Side-chain substitutions in a nanobody against a MIP18 family-like protein

The target was a bacterial MIP18 family-like domain-containing protein: MLQEKVRDALRTVIDPEMGIDVVELGLVYGIEVAPDNAVAVRMTMTSPACPLGEFLRESAECAIRDAVPEAPAVDVALVFEPPWTSDRISETARRQLGWPEA

The starting nanobody, numbered sequentially rather than by an antibody scheme, was: EVQLVESGGGLVKPGGSLRLSCAASGFTVSSDNGFWFRQAPGKEREFVSAISKRGRAFYADSVKGRFTISRDNAKNSLYLQMNSLRAEDTAVYYCVTFIVEDYETSTYWGQGTLVTVSS

Computed backbone of the complex, before any changes:
């Protein structure tokens, strides 16, 4: 399914400050695929003040275009509601970061 | 095996310039994003600059307008041109890449090159 292809593409997009992909960090809020295969992604940042927002947005767009060349449009939007919290980080990513379990 | 080797660091006076190089092997710099980070003594490492797969450059506010990231695909190398250097730019500079295979991310850091900005 195209949604799975898009999600897999987003796993190649790394937050350079965390060293973890945007999917495992819980930054991907939504993936929508229209009937004409146009792709829209809602994605957030770990902080709204982060200067890397445009880098991550472009990286996500490029990754999706590479994986889904048949998509006539790719729109990756940065959204900040609801605010991201570290509770969204996957268990696997928490171990990679060395974060306390307790 | 992925390796990153930085060079070009040294001692320079405030207002001076340096050009850092990062020679890459085991991957193609044009196929991945490239990053520069730095770490001053007693501080956490901080983001300096990125160049995307598409070649678009991004900078931390503290270096914007003074530093320029680039790459040379024929030499498989990443560069950081540093102009108008200030004492607060003193740090070990690292070339970094992140490679994703089989849904796992591997982080590769070079050994670092020291930049000292002092009178």
């Amino acid at each position: 399914m195209l949604q799975e292809k898009v999600r897999d593409a987003l796993r190649t997009v790394i937050d350079p400050e965390m060293g973890i992909d945007v999917v495992e960090l819980g930054l991907v809020y939504g993936i929508e695929v229209a009937p004409d295969n146009a792709v829209a992604v809602r994605m957030t940042m770990t902080s709204p003040a982060c200067p890397l927002g445009e880098f991550l947005r472009e990286s996500a767009e490029c990754a999706i275009r590479d994986a889904v060349p048949e998509a006539p449009a790719v729109d990756v939007a940065l959204v900040f509601e609801p605010p991201w919290t570290s509770d969204r980080i996957s268990e696997t990513a928490r171990r990679q970061l060395g974060w306390p379990e307790a | 095996e992925v390796q990153l080797v930085e060079s070009g660091g040294g001692l320079v006076k405030p207002g001076g310039s340096l050009r850092l190089s990062c020679a890459a092997s085991g991957f193609t710099v044009s196929s991945d994003n490239g990053f520069w980070f730095r770490q001053a003594p007693g501080k956490e490492r901080e983001f300096v600059s990125a160049i995307s797969k598409r070649g678009r450059a991004f900078y931390a506010d503290s270096v914007k307008g003074r530093f320029t990231i680039s790459r040379d695909n024929a030499k498989n190398s990443l560069y950081l041109q540093m102009n108008s250097l200030r004492a607060e730019d003193t740090a070990v500079y690292y070339c970094v890449t992140f490679i994703v295979e089989d849904y796992e991310t591997s982080t590769y850091w070079g050994q670092g090159t020291l930049v000292t900005v002092s009178s």

Every structure and outcome described here reflects a computed view of the interface, not a laboratory measurement.

The first step, Y103A, gave a binder predicted to be on par with the starting design. In the binder's CDR3 loop, Tyr103 had lain against target Asp8 and Arg11 and formed a hydrogen bond to Asp8. Alanine kept none of these contacts, which suggested that they contributed little. Tyrosine was retained.

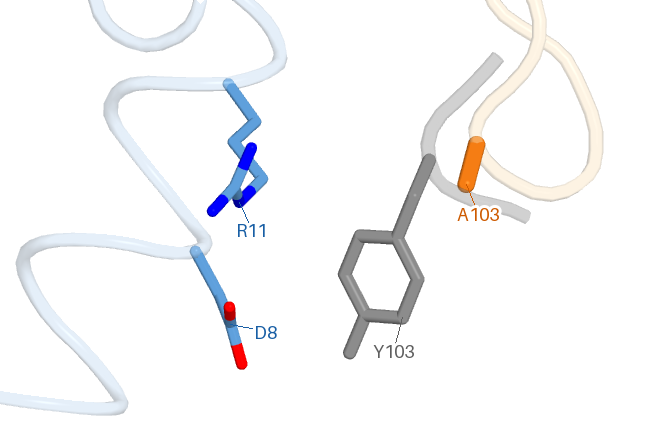
Y103A is shown beside target Asp8 and Arg11, with the old side chain in gray, the new one in orange and target residues in blue. Dashes in these pictures mark polar contacts in a single prediction; the text counts only contacts that most of the models share.

With D102R, the complex was expected to form about as readily as before. Neither aspartate nor arginine at this CDR3 position made a lasting contact with the target, which probably explained why reversing the charge mattered so little. The substitution was not kept.

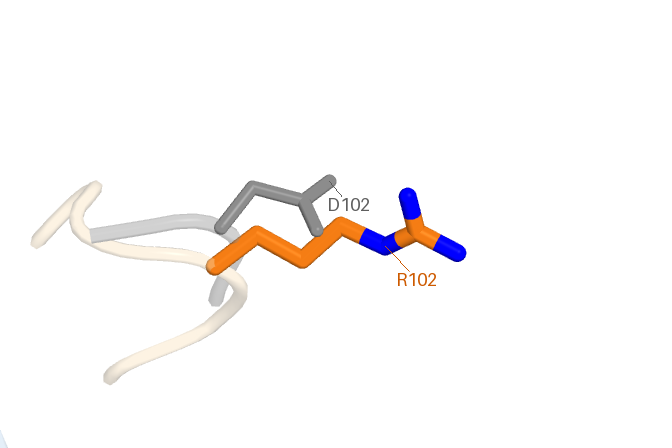
D102R is shown with no target residue near enough to draw.

The R56K variant's affinity was estimated to be close to that of the starting design. Arg56, in the binder's CDR2, had formed salt bridges with target Glu54 and Glu58, whereas lysine simply rested against Glu58. The bridges seemed dispensable, at least while a positive charge remained near this acidic helix. The design stayed unchanged.

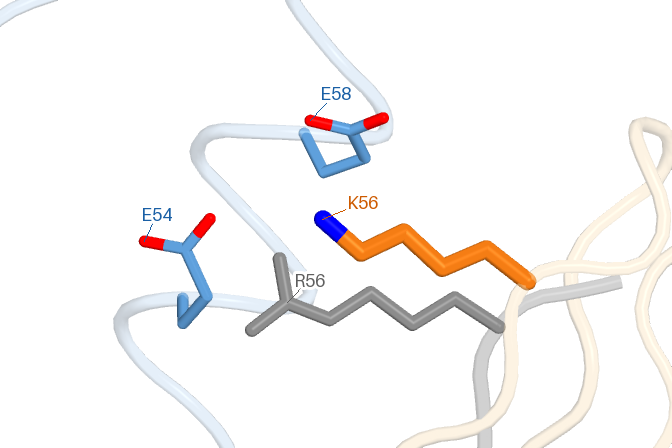
R56K is shown with target Glu54 and Glu58.

Swapped into the starting design, F35M+R56I+F58S+F98L was predicted to impair binding severely. Binder Phe35 had covered target Pro16 and Phe55, binder Phe58 had met target Glu54 and Phe55, and binder Phe98 had lain over target Ile14, Pro16 and Gly19. Lacking these rings and the charge of Arg56, the variant could not be placed reliably on the target and was discarded. No single substitution could be blamed.

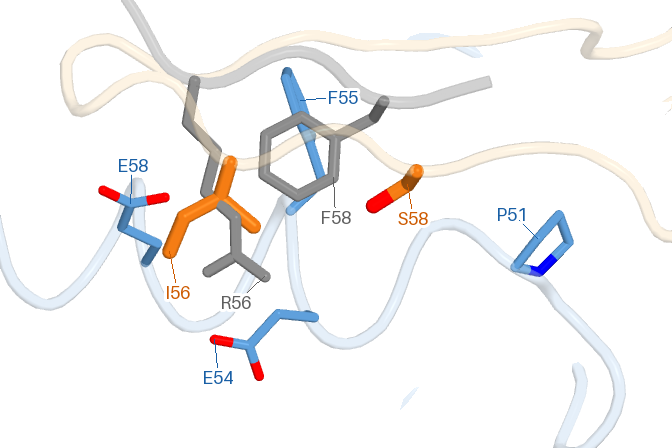
F58S and R56I are shown with target Pro51, Glu54, Phe55 and Glu58.

When N33I+F35Q+F58D+F98M was introduced, modelled binding weakened greatly. The same rings were removed, along with CDR1 residue Asn33, which had touched target Phe55, and no dependable arrangement emerged. Glutamine and aspartate were plausibly too polar for this surface, and aspartate may also have been repelled by the target's glutamates.

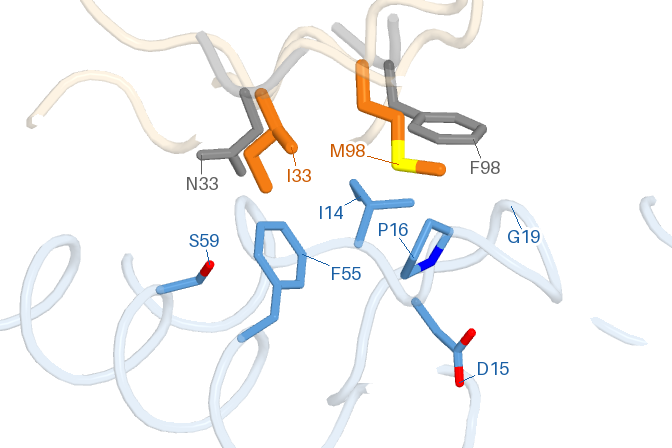
F98M and N33I are overlaid on the earlier design's pose, near target Ile14, Pro16, Gly19 and Phe55.

The complex bearing N33M+F35Y+S52K+V100Y was predicted to be far looser than the starting one. Binder Ser52 had hydrogen-bonded to target Glu58, and binder Val100 had sat against target Thr12 and Ile14. Every replacement was larger than the original, so crowding was a possible cause, but the modelled geometry was too uncertain to confirm it.

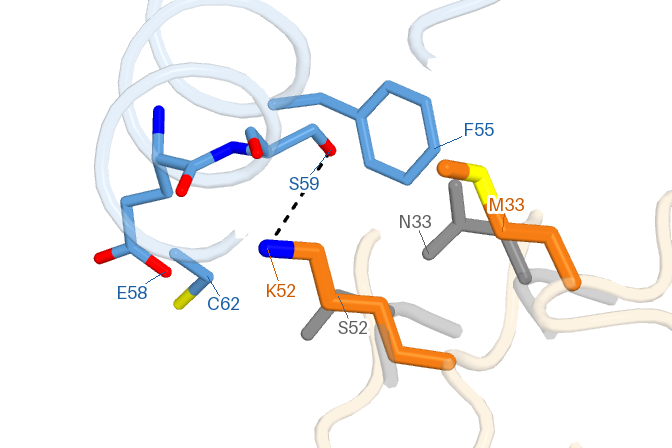
S52K and N33M are shown with target Phe55, Glu58, Ser59 and Cys62.

S52N+R56K+F58Y, all in CDR2, gave a binder predicted to be better than the starting design. Asn52 gave up serine's hydrogen bond to target Glu58 and only grazed target Phe55, while Lys56 held a salt bridge to Glu58. Binder Tyr58 preserved the ring's contacts with target Glu54 and Phe55, and added packing and a hydrogen bond to Glu58. Tyrosine can suit such a border between aromatic and acidic residues, although its share of the gain was not isolated. This variant became the best design so far.

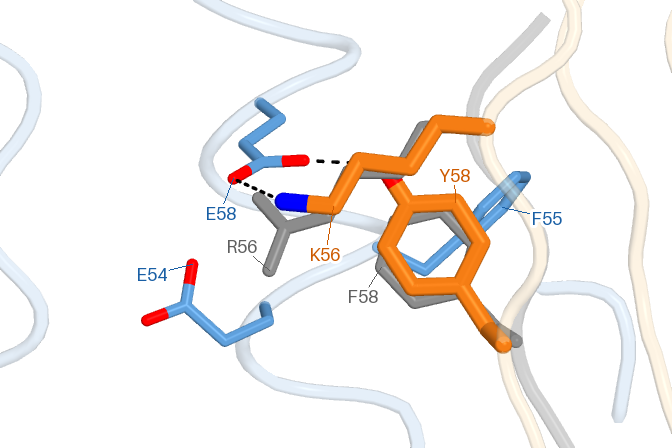
F58Y and R56K are shown with target Glu54, Phe55 and Glu58.

With T105I added, the complex was expected to form more readily still. In CDR3, Thr105 had reached only target Ile14, whereas isoleucine also met Ile20 and Asp21. Exchanging a hydroxyl for a larger hydrocarbon group probably let the binder cover more of the nonpolar surface of this target loop. Ile105 was carried forward.

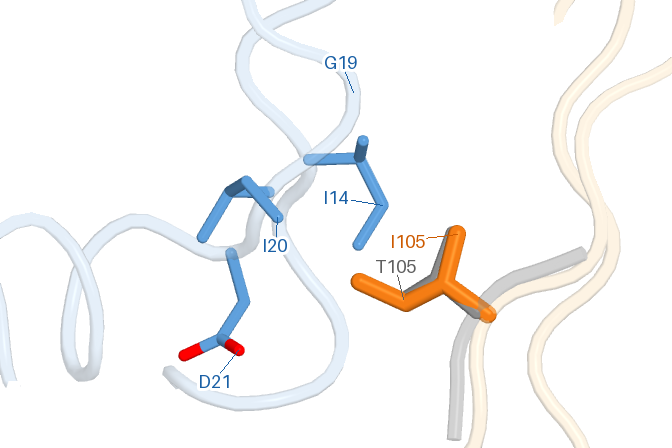
T105I is shown with target Ile14, Gly19, Ile20 and Asp21.

The F35S variant's affinity was estimated to be far below that of the best design so far. In CDR1, the Phe35 ring had spanned target Pro16, in a loop, and Phe55, in a helix. With small, polar serine in its place, the binder found no convincing position. Because this substitution was made alone, it pointed directly to Phe35 as an anchor, probably because a flat nonpolar ring fits well against both proline and phenylalanine.

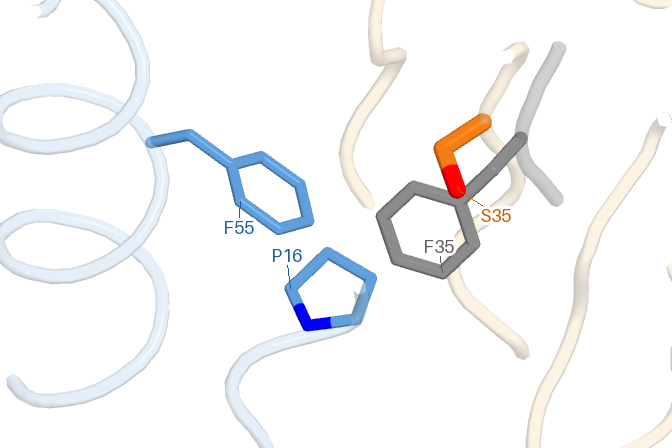
F35S is shown with target Pro16 and Phe55.

Placed in the best design so far, N33F+F98Y+V100D sharply impaired predicted binding. The original residues had contacted target Phe55 and the loop carrying Ile14, Pro16 and Gly19, but the variant's contacts could not be assigned with confidence. Extra bulk at binder position 33, a buried hydroxyl at 98 or a charge beside target Ile14 could each have been responsible. Keeping Phe35 was evidently not sufficient.

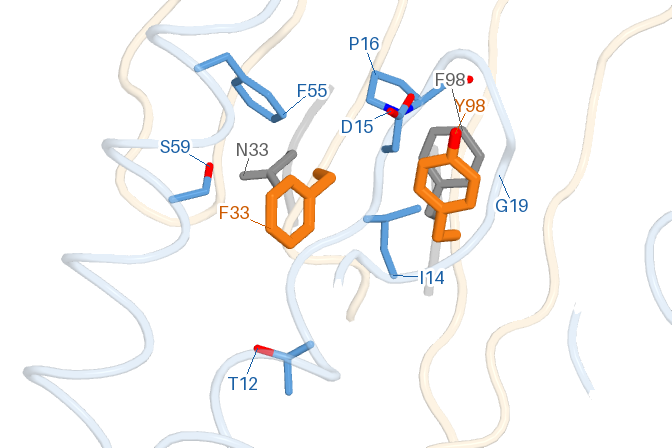
F98Y and N33F are shown with target residues including Ile14, Pro16, Gly19 and Phe55.

On introduction of G34M+D102R+S106Y, binding was predicted to improve. None of these positions, 34 in CDR1 and the others in CDR3, touched the target consistently before or after, although binder Val100 regained a contact with target Thr12. The contacts did not readily explain the gain, and an effect on loop shape or overall charge could only be conjectured. All three substitutions were adopted.

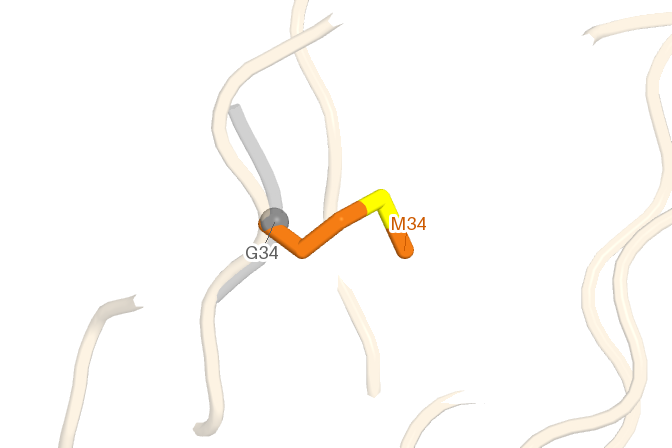
G34M is shown with no target residue close enough to appear.

With F35W+Y58A+I105Y, the computed complex was much looser than that of the best design so far. Alanine removed the ring and hydroxyl that had engaged the target helix at Glu54, Phe55 and Glu58. Tryptophan and tyrosine may have been too bulky for the spaces that binder Phe35 and Ile105 had filled. No trustworthy structure emerged to distinguish these explanations.

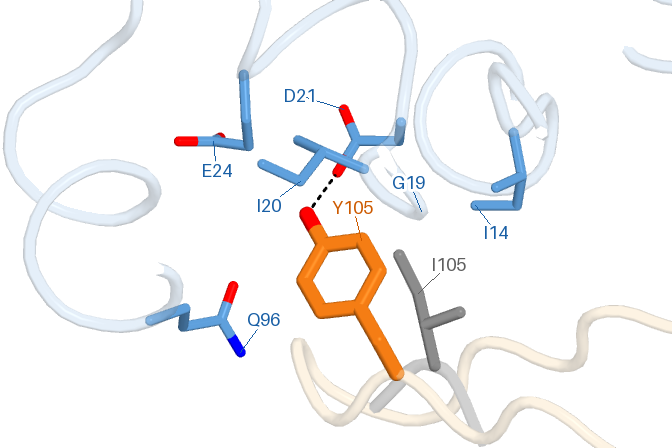
I105Y is shown with target residues including Ile14, Gly19, Ile20 and Asp21.

Y58F+V100I+Y103G yielded a binder predicted to roughly match the best design so far. Binder Phe58 lost the hydrogen bond but still lay against target Glu54, Phe55 and Glu58. Ile100 met target Thr12 and Ile14 as valine had, and binder position 103, by now out of regular contact, remained so. The ring at 58 therefore seemed more important than its hydroxyl, unless the other substitutions had offset a loss. The set was not adopted.

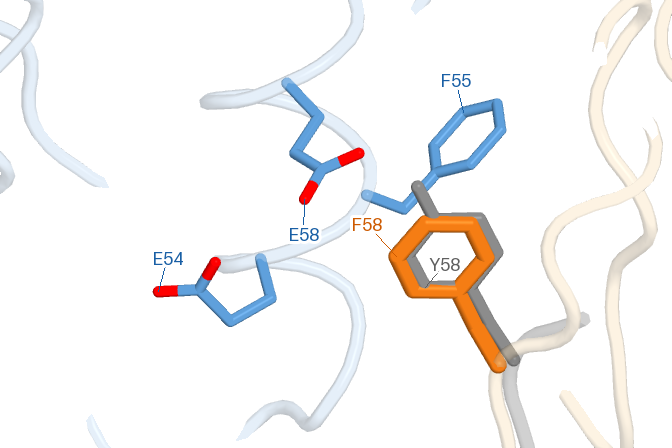
Y58F is shown with target Glu54, Phe55 and Glu58.

After F35P+N52Q+R54K+Y58E, the complex was expected to form far less readily. Binder Arg54 had rested on target Cys62 and binder Asn52 had brushed target Phe55, but where their replacements lay was uncertain, as was the whole interface. The less conservative substitutions were likelier causes: proline removed the anchoring ring at 35, and Y58E put a negative charge where tyrosine had faced the target's glutamates.

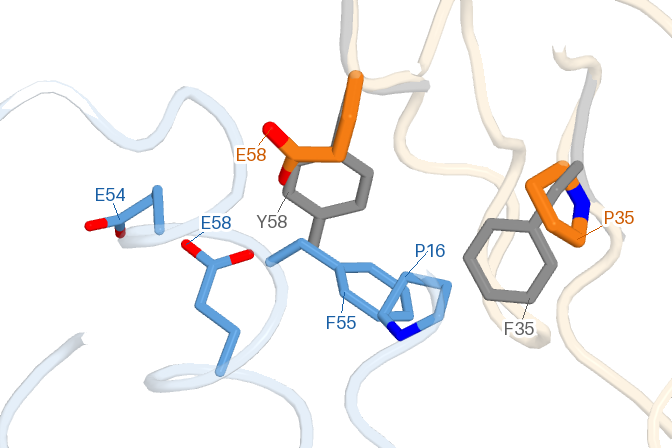
Y58E and F35P are overlaid on the earlier design's pose, with target Pro16, Glu54, Phe55 and Glu58.

The affinity of N33L+F35M+F98M+I105N was estimated to be much lower than that of the best design so far. The variant had no well-defined placement. Methionine is nonpolar but flexible, and may have been a poor stand-in for the rings around target Pro16. Asparagine also put a polar group where binder Ile105 had met target Ile14 and Ile20. These effects could not be separated.

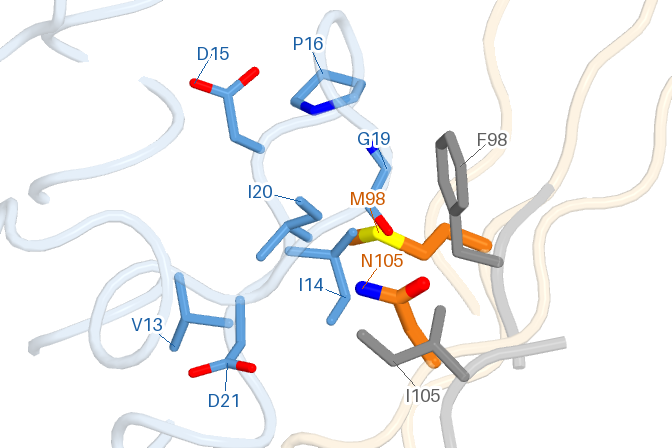
I105N and F98M are overlaid on the earlier design's pose, near target Ile14, Pro16, Gly19, Ile20 and Asp21.

Swapping in F35M+N52T+Y58R was predicted to impair binding greatly. The replaced residues had all bordered target Phe55, and without them the binder's position was unresolved. Arginine might have seemed a good partner for target Glu54 and Glu58, but any attraction apparently failed to compensate in a variant lacking the rings at binder positions 35 and 58.

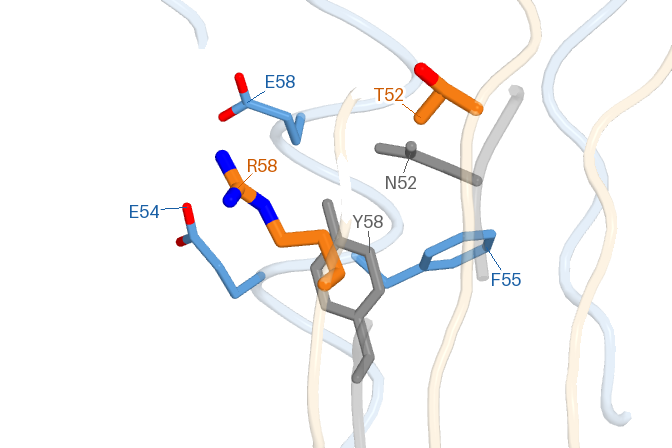
Y58R and N52T are shown with target Glu54, Phe55 and Glu58.

When D32E+V100I+Y103G+E104R was introduced, modelled binding improved. Binder Ile100 kept valine's contacts with target Thr12 and Ile14, while positions 32, 103 and 104 had no persistent contact in either design. V100I and Y103G had earlier brought no gain alongside Y58F, so the benefit may have come from D32E or E104R, or depended on keeping Tyr58. The contacts did not settle the matter. All four substitutions were carried forward.

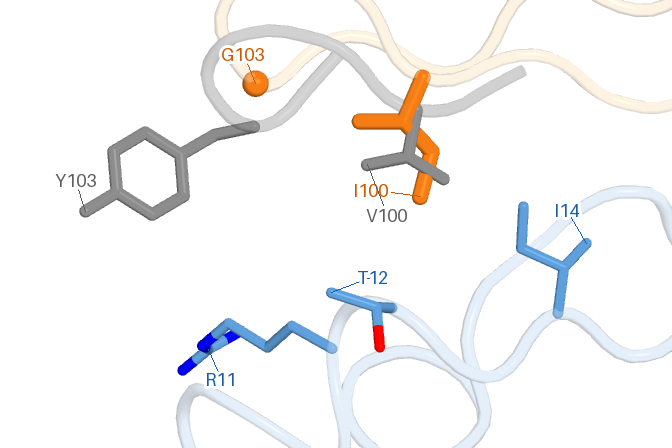
V100I and Y103G are shown with target Arg11, Thr12 and Ile14.

The complex carrying F35V+Y58V+F98V was predicted to be far looser than that of the best design so far. Binder Val35 kept target Pro16 but lost Phe55, binder Val58 kept target Phe55 but lost Glu54 and Glu58, and binder Val98 kept target Ile14 and Pro16 but lost Gly19. Nonpolar character alone thus seemed inadequate without the reach of the rings.

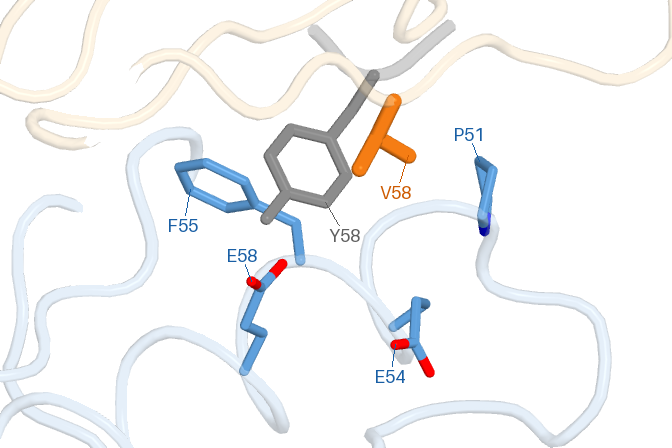
Y58V is shown with target Pro51, Glu54, Phe55 and Glu58.

F35V+I100R+T107N gave a binder predicted to be much poorer than the best design so far. Val35 again touched target Pro16 without reaching Phe55. Binder Arg100 exchanged packing against target Thr12 and Ile14 for a hydrogen bond to the Arg11 backbone and a salt bridge with Asp21, and binder Asn107 skimmed target Gly19 as threonine had. The new polar contacts apparently did not repay the lost packing.

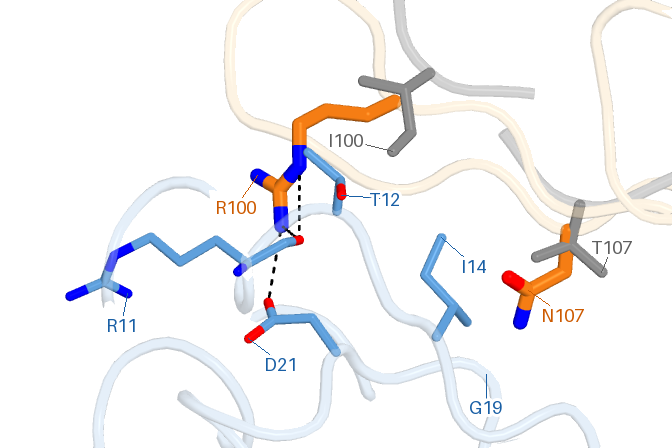
I100R and T107N are shown with target Arg11, Thr12, Ile14, Gly19 and Asp21.

The best design overall combined D32E+G34M+S52N+R56K+F58Y+V100I+D102R+Y103G+E104R+T105I+S106Y. It was predicted to bind far better than the starting nanobody, through a confidently modelled interface.

Its sequence was: EVQLVESGGGLVKPGGSLRLSCAASGFTVSSENMFWFRQAPGKEREFVSAINKRGKAYYADSVKGRFTISRDNAKNSLYLQMNSLRAEDTAVYYCVTFIIERGRIYTYWGQGTLVTVSS

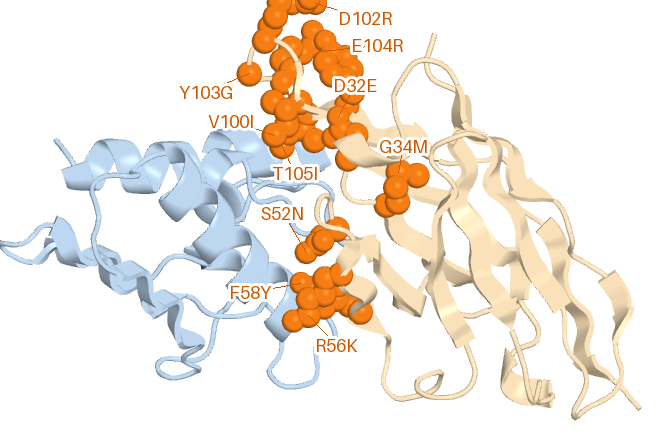
The final complex is shown with the target in pale blue, the binder in pale orange and side chains that differ from the start as orange spheres.

The predictions favored a binder that covered target Pro16 and Phe55 with aromatic rings. Binder Phe35 had the clearest support, while the evidence for Phe98 and for a ring at 58, tyrosine in the best design, came from combined substitutions. Along the target surface around Ile14, the predictions preferred isoleucine to threonine at binder position 105 and accepted valine or isoleucine at 100. Positive side chains complemented the acidic helix, with binder Lys56 paired with target Glu58 and binder Arg54 with target Asp66. Binder Asn33 and Ala50 also touched target Phe55, framework Phe37 met target Pro16 and Glu17, and framework Phe47 met target Pro51 and Leu52, though none was tested alone.

Binder positions 102 and 103 tolerated change, and some gains came with substitutions outside the contact surface. The predictions disfavored every variant that replaced Phe35, as well as combinations that stripped the neighboring rings or put charged side chains at binder positions 58 or 100.